# Editing a minibinder against a rubrerythrin domain

The site poses a mixed chemical problem: a binder must cover aromatic and aliphatic side chains on a helical surface while accommodating the lysines, arginines and glutamates around them. The target is a rubrerythrin diiron-binding domain-containing protein from unclassified Deltaproteobacteria, or possibly one domain of it.

Target sequence: MTQYNPAELLQFAVSIEKNGERFYRKAKELTEDEEVRKLFHWLALEEVKHDRVFSKVLERTETFESMEQFPAEYFEYLRAFVENVVFTPERMDEIAAKIRDSRTAIEFAMQREKDTILFYFELREHVVEEDRYMVEQIIREERVHYSSLARLLEQLED

Starting minibinder, 73 residues: MSEDRNLTEEELEEYEVQLADRFSFRIFEKLMDILESAKNEEELEREIAEVVEDEEDLEFATEIVKAIWRSLR

The predicted pose of the binder on its target:
Amino acid sequence: MTQYNPAELLQFAVSIEKNGERFYRKAKELTEDEEVRKLFHWLALEEVKHDRVFSKVLERTETFESMEQFPAEYFEYLRAFVENVVFTPERMDEIAAKIRDSRTAIEFAMQREKDTILFYFELREHVVEEDRYMVEQIIREERVHYSSLARLLEQLED
Amino acid sequence: MSEDRNLTEEELEEYEVQLADRFSFRIFEKLMDILESAKNEEELEREIAEVVEDEEDLEFATEIVKAIWRSLR
């Protein structure tokens, strides 16, 4: 078992959202299709909104001394998820180099949305009840993001 | 020259975040299209009213979209 401050999970959420904003702004720069660019623009703004929500919750959580226990391998999984899937400047450059068209950009975006949803299901189980339905609302919004990307991808295939 | 027309990039982004927070992507996309195409404020208001049905949402969208439109002109 590993002791952790609940604020660490919320810091992961804030990091995911900040990375998401950077990803969508970069993807927009690399994409020429106007409908795809407008969707990426909207998604970047949605990530800013989610960052603000999680940042407020984090500020509240940091004011309380609280320690919870986790299986060490579970926490290392969550940390590795955040640090390796979406986060580093080198990873962003790598992804940007692979974005050759709107299809590739959308496919990366959809994978990102899935990974984000997976993390927020875990986060939901570890926030206080006061914050749980707020996390659930964000999960619903991320599902809409995924559906919007999937619909646009299907239009490009036609 | 009106200060409504001199939004900083940060102020412009904040207005856009408020629109994205309030509206679905479909409505947001239409509002952005109106920003790009409208020739004057009367046309802007008329077109927004065709997209946004709720009276409070319409008032909100009209105020923000006009501020953005003036800034981009």

All structures and outcomes here are computed by a model, so they are plausible forecasts that no measurement has confirmed.

At the start, binder helix 1 lies across target H41, L45 and V48, with salt bridges to target R25, K49 and R52. Helix 2 sets binder F25 and F28 against target W42, and binder D33 pairs with target K38. Every edit is to the binder, and each mutant is built on and compared with the running best.

## M32Y

M32Y ranks better than the starting design and becomes the running best. The helix 2 methionine has no lasting contact with the target, whereas tyrosine rests against target K38. Its broad ring probably offers a useful surface for the lysine's hydrocarbon stem.

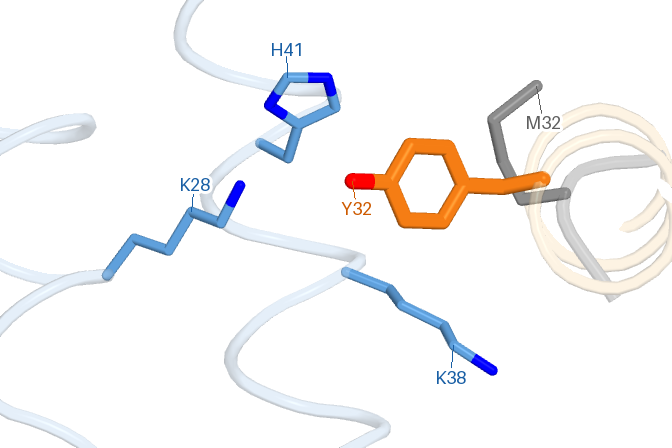
Binder M32Y near target K28, K38 and H41, with the old side chain gray, the new one orange and target residues blue. These views use one predicted model apiece and draw its polar contacts as dashes; only those that persist from model to model count as bonds in the text.

## E14F + E29D

With E14F + E29D, computed binding goes down sharply, and neither edit is kept. In helix 1, binder E14 loses its salt bridge to target R52, which phenylalanine only grazes. In helix 2, binder D29 gains a bridge to target K38 but stays near the like charge of target E35. Binder E13 also picks up target R52. These gains may not repay the lost pairing, though neither edit is tested alone.

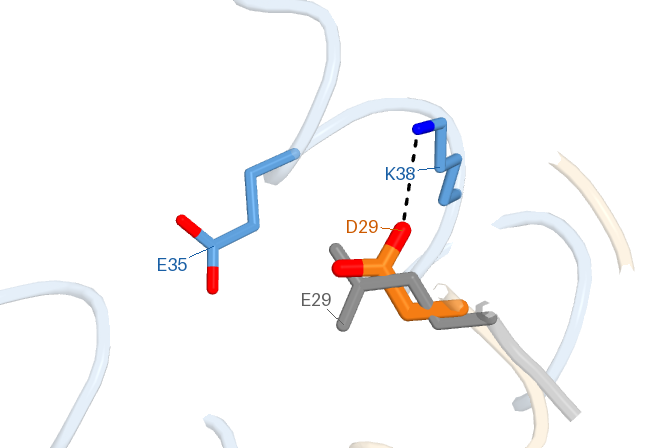
Binder E29D beside target E35 and K38.

## S24D + E55P

S24D + E55P leaves computed binding essentially unchanged, so the running best stands. Binder loop position 24 only brushes target W42 as either serine or aspartate, and position 55 in helix 4 has no stable target contact in either form.

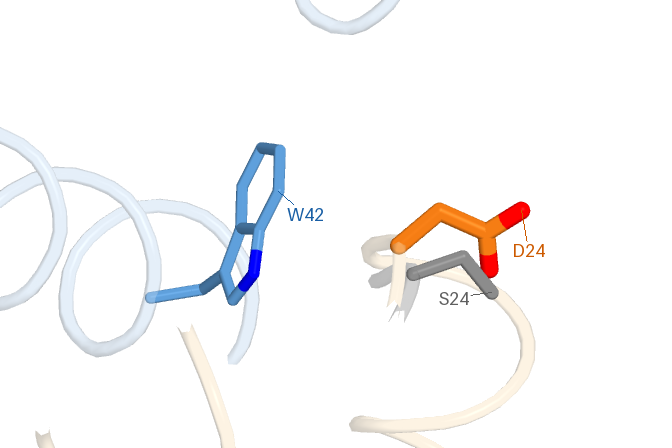
Binder S24D near target W42.

## D33Q

D33Q is expected to hurt badly and is dropped. The aspartate forms a salt bridge with target K38, while the longer, neutral glutamine hardly engages it. Binder E36 picks up a bridge to that lysine, apparently without making up for the loss of a direct polar bond from position 33.

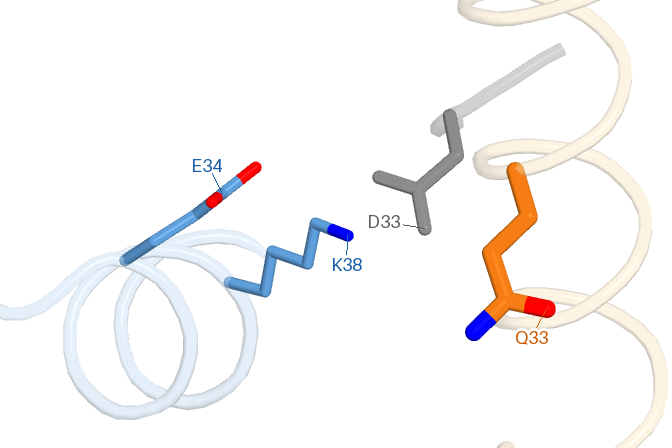
Binder D33Q with target E34 and K38.

## E16W + D21S

The modelled interaction gets stronger with E16W + D21S, and both helix 1 edits carry forward. Binder W16 gives up glutamate's hydrogen bond to target H41 and lays its ring against target H41 and L45. Serine at 21 forfeits the salt bridge to target K49.

Elsewhere, the backbones of binder A20 and F23 gain hydrogen bonds to target W42, while binder F28 leaves target H41. Broader nonpolar cover and a better seated backbone could explain the gain, but the credit cannot be divided between the edits.

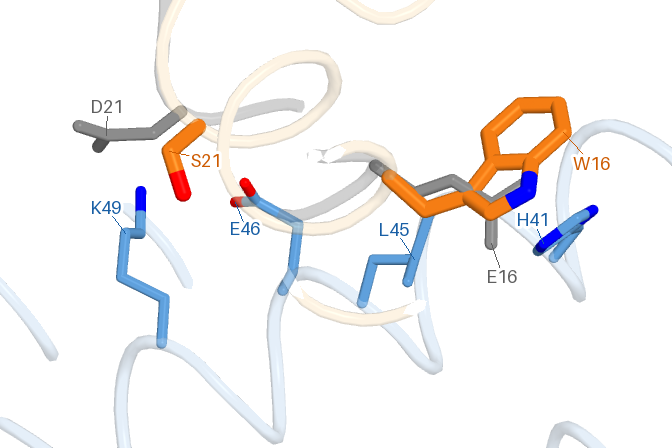
Binder E16W + D21S with target H41, L45, E46 and K49.

## V17D + A20N

The V17D + A20N mutant is less likely to bind, by the model, and is set aside. Binder position 17 trades nonpolar contact with target V48 for a salt bridge to target R52, while binder E14 loses its own. Binder N20 hydrogen-bonds to target E46, but the backbone bonds to target W42 disappear. The new polar contacts seem to come at the expense of existing ones.

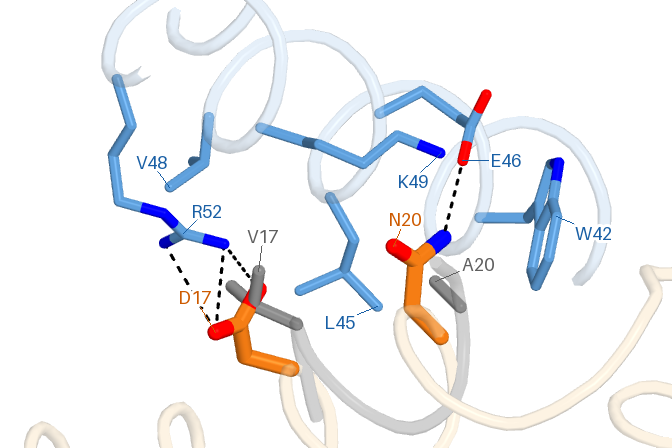
Binder V17D + A20N among target W42, L45, E46, V48, K49 and R52.

## S24D + D33N

Computed binding goes up with S24D + D33N, which becomes the running best. Binder D24 still only skims target W42. Binder N33 replaces the salt bridge to target K38 with a hydrogen bond, and binder E36 supplies a bridge instead. Binder Y32 also gains a hydrogen bond to target H41, and binder F25 reaches target E35.

D33N is the likelier contributor, since S24D appeared earlier in a neutral pair, but it is not isolated. Unlike glutamine, asparagine keeps aspartate's length, which may let it hold the lysine directly.

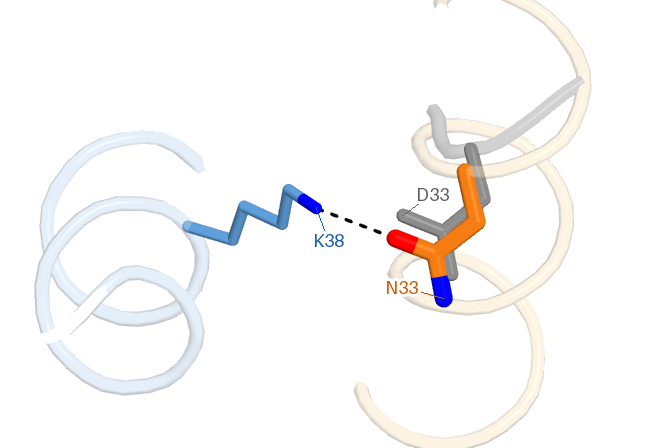
Binder D33N beside target K38.

## V17H + E36Y

V17H + E36Y ranks far worse and is not kept. Binder H17 touches target L45 as well as V48, but Y36 in helix 2 finds no lasting partner. The glutamate's bridge to target K38 is gone, although binder E29 forms one, and the backbone bonds to target W42 are lost. A bulkier residue at 17, the missing charge at 36, or both could be responsible.

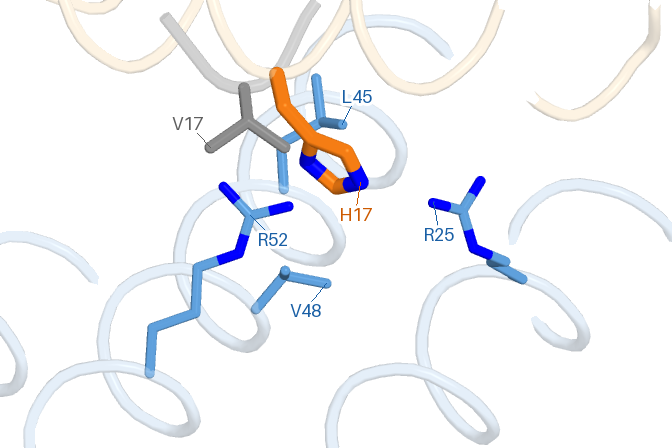
Binder V17H with target R25, L45, V48 and R52.

## F23L

F23L makes the modelled interaction much weaker, so phenylalanine stays. This binder loop residue bonds to target W42 through its backbone, and leucine preserves that bond. Binder F25 loses touch with target E35 while binder S21 meets target K49, changes that hardly explain so large a drop. The ring may support the binder's own loop shape.

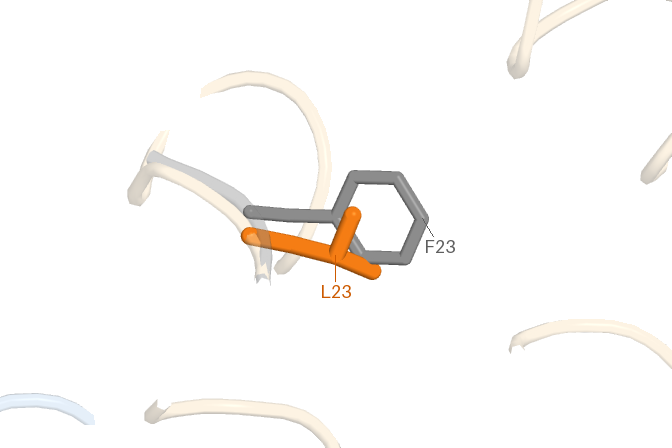
Binder F23L, with no target residue near enough to be drawn.

## V17K + F23L

V17K + F23L is far less likely to bind, by the model, and is discarded. The binder cannot be placed reliably, so its new contacts are unknown. Lysine would bring positive charge to a spot that faces target V48, near target K49 and R52. However, F23L is already costly alone, which leaves the lysine's share unclear.

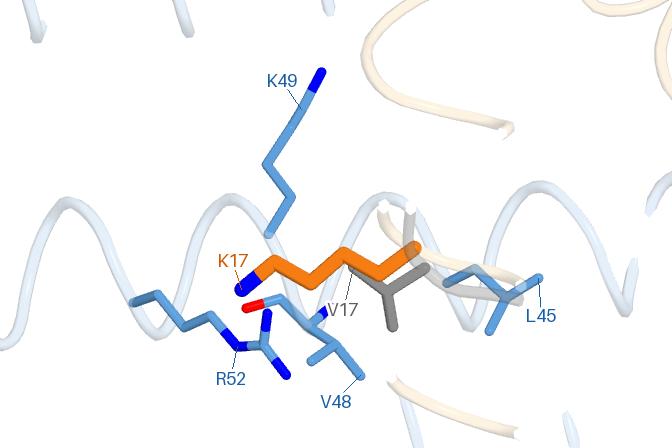
Binder V17K, overlaid on the earlier design's pose, with target L45, V48, K49 and R52.

## F28V + Y32W

Computed binding falls steeply with F28V + Y32W, and the running best stands. Binder F28 spans target W42 and L45, but the smaller valine reaches only the tryptophan. Binder W32 adds contact with target W42 yet lacks tyrosine's hydrogen bond to target H41. Binder W16 also leaves that histidine, and the backbone bonds to target W42 vanish. Extra bulk at 32 does not appear to replace the ring at 28.

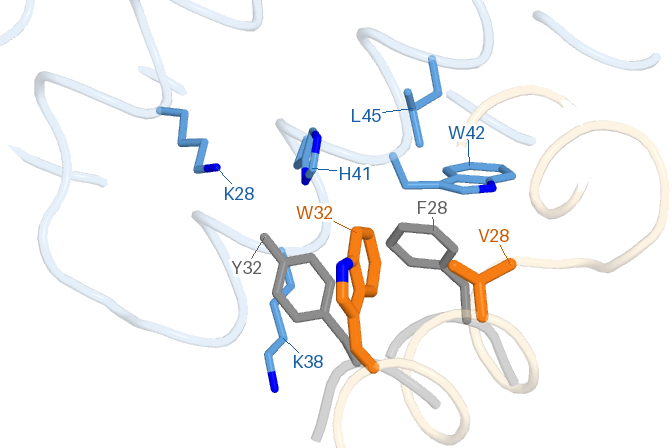
Binder F28V + Y32W with target K28, K38, H41, W42 and L45.

## E29T + N33D

E29T + N33D ranks worse, so neither edit is kept. Threonine removes a like charge near target E35 and hydrogen-bonds to target K38, while binder D33 regains its salt bridge to that lysine. In exchange, binder E36 loses its bridge and binder F25 leaves target E35. The arrangement of partners around the lysine may matter more than any single bond.

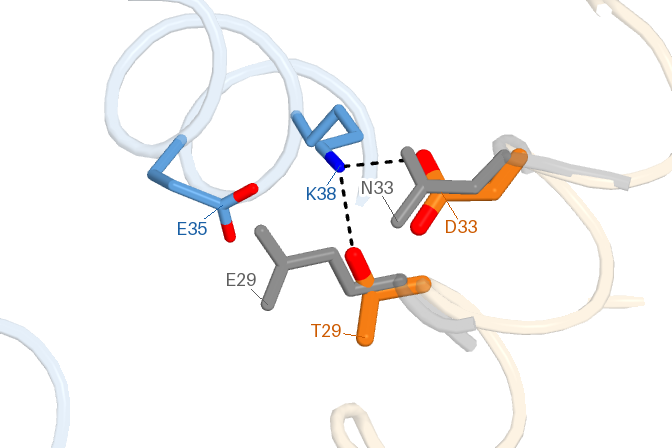
Binder E29T + N33D beside target E35 and K38.

## E13H

E13H is expected to hurt greatly and is rejected. In helix 1, binder E13 forms a salt bridge with target R25 despite the nearby negative charge of target E21. With a mostly neutral histidine there, the model finds no dependable binding arrangement. This single edit suggests that the glutamate helps position the helix.

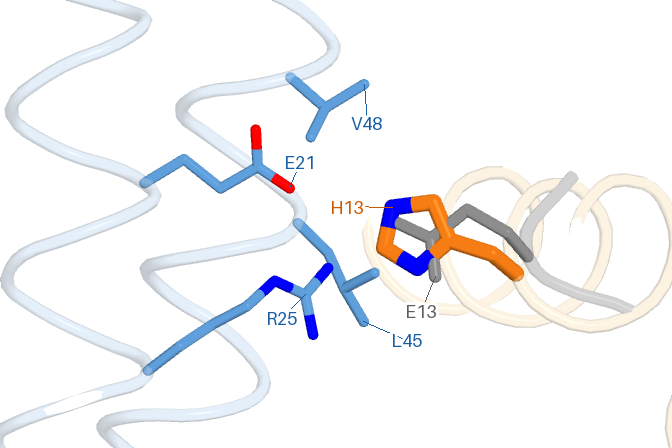
Binder E13H, superimposed on the earlier design's pose, with target E21, R25, L45 and V48.

## E13A + E36A

With E13A + E36A, the modelled interaction gets far weaker, and both glutamates stay. The alanines remove like charges near target E21 and E34, but cannot form the salt bridges to target R25 and K38. The predicted placement is too uncertain to read, though the attractions plausibly outweigh the repulsions.

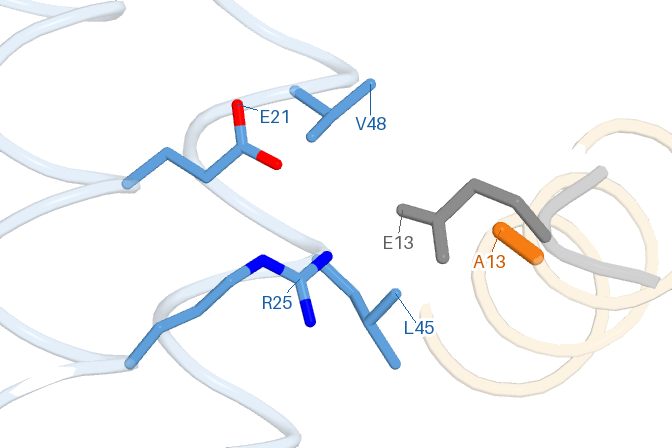
Binder E13A, placed in the earlier design's pose, with target E21, R25, L45 and V48.

## E13L + S21N

E13L + S21N ranks much worse and is dropped. No trustworthy complex emerges. Binder S21 makes only glancing contact with target E46 and K49, so suspicion falls on leucine's inability to pair with target R25, although the asparagine may contribute.

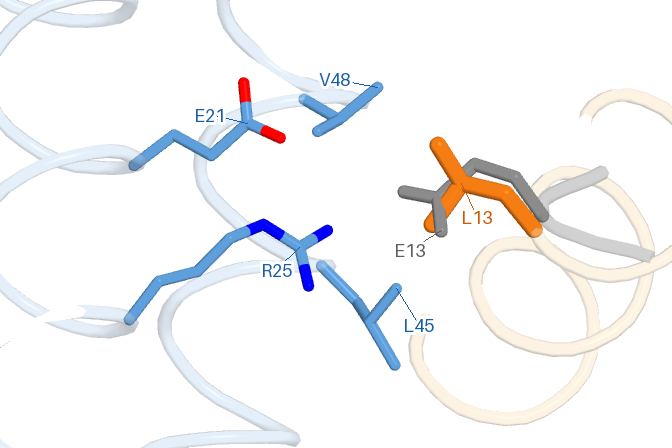
Binder E13L, overlaid on the earlier design's pose, near target E21, R25, L45 and V48.

## E13K + E29F

Computed binding goes down with E13K + E29F, leaving the running best in place. Binder K13 switches the salt bridge from target R25 to target E21 and touches target V48. Binder F29 lies against target E35 and K38, while binder Y32 loses its hydrogen bond to target H41. The alternative charge pair may explain why this loss is milder than with other edits at 13, though the second edit clouds the comparison.

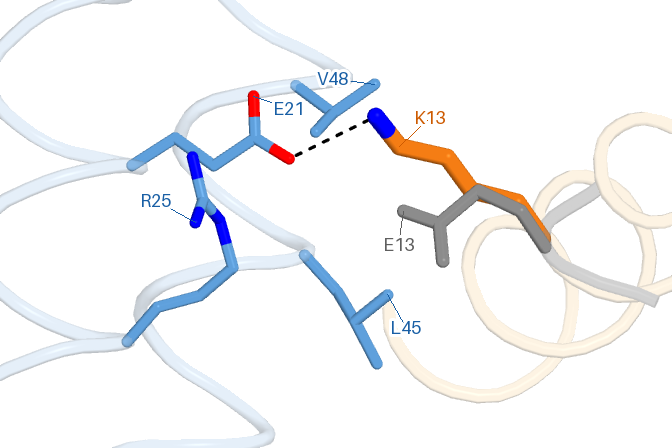
Binder E13K with target E21, R25, L45 and V48.

## A20L + F25Y

By the model, A20L + F25Y is much less likely to bind, and it is not kept. Binder L20 touches target W42, L45, E46 and K49, but the backbone bonds to target W42 are lost. Binder Y25 keeps target L39 and W42 while losing target E35 and K38, and binder Y32 no longer bonds to target H41. Either larger side chain may prevent a close fit.

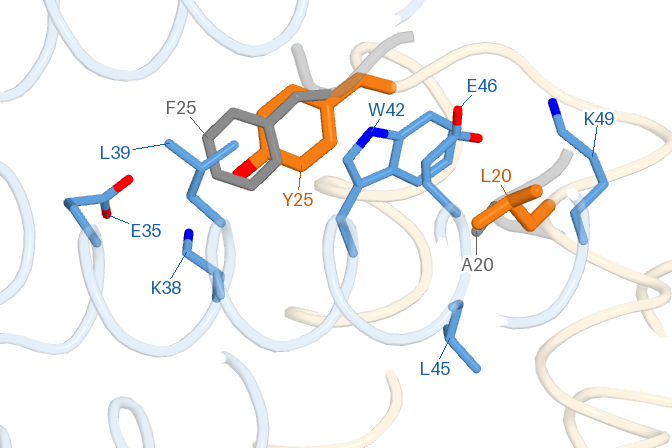
Binder A20L + F25Y among target E35, K38, L39, W42, L45, E46 and K49.

## E16W + D21S + S24D + M32Y + D33N

The overall best design carries these five edits. It ranks far better than the start, and its interface is predicted with confidence.

Final sequence: MSEDRNLTEEELEEYWVQLASRFDFRIFEKLYNILESAKNEEELEREIAEVVEDEEDLEFATEIVKAIWRSLR

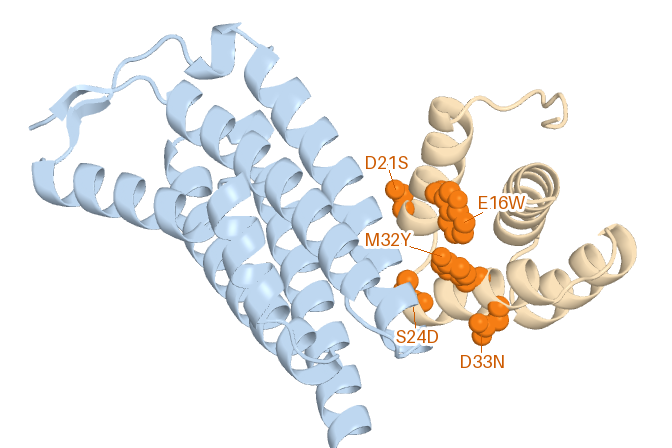
The whole final complex, with the target pale blue, the binder pale orange and side chains that differ from the start as orange spheres.

## What this target wants from a binder

The predictions favor aromatic cover over target K38, L39, H41, W42 and L45, supplied by binder W16, F25, F28 and Y32, with the tyrosine also bonding to the histidine. Compact, nonpolar binder V17 and A20 suit target V48 and L45, and seem to leave room for the backbone to bond to target W42. Binder F23 is preferred over leucine even though its contact is through the backbone.

Around this centre, the model favors binder glutamates at 13, 14 and 36, facing target R25, R52 and K38 respectively, with the clearest evidence at 13. Binder position 33 does best with a short polar side chain that reaches target K38, asparagine in the best design. The predictions argue against removing the acid at 13 or lengthening 33 to glutamine and, from paired edits only, against shrinking 28 or adding bulk or polarity at 17 and 20. Added contacts are not expected to help when they displace the backbone bonds to target W42.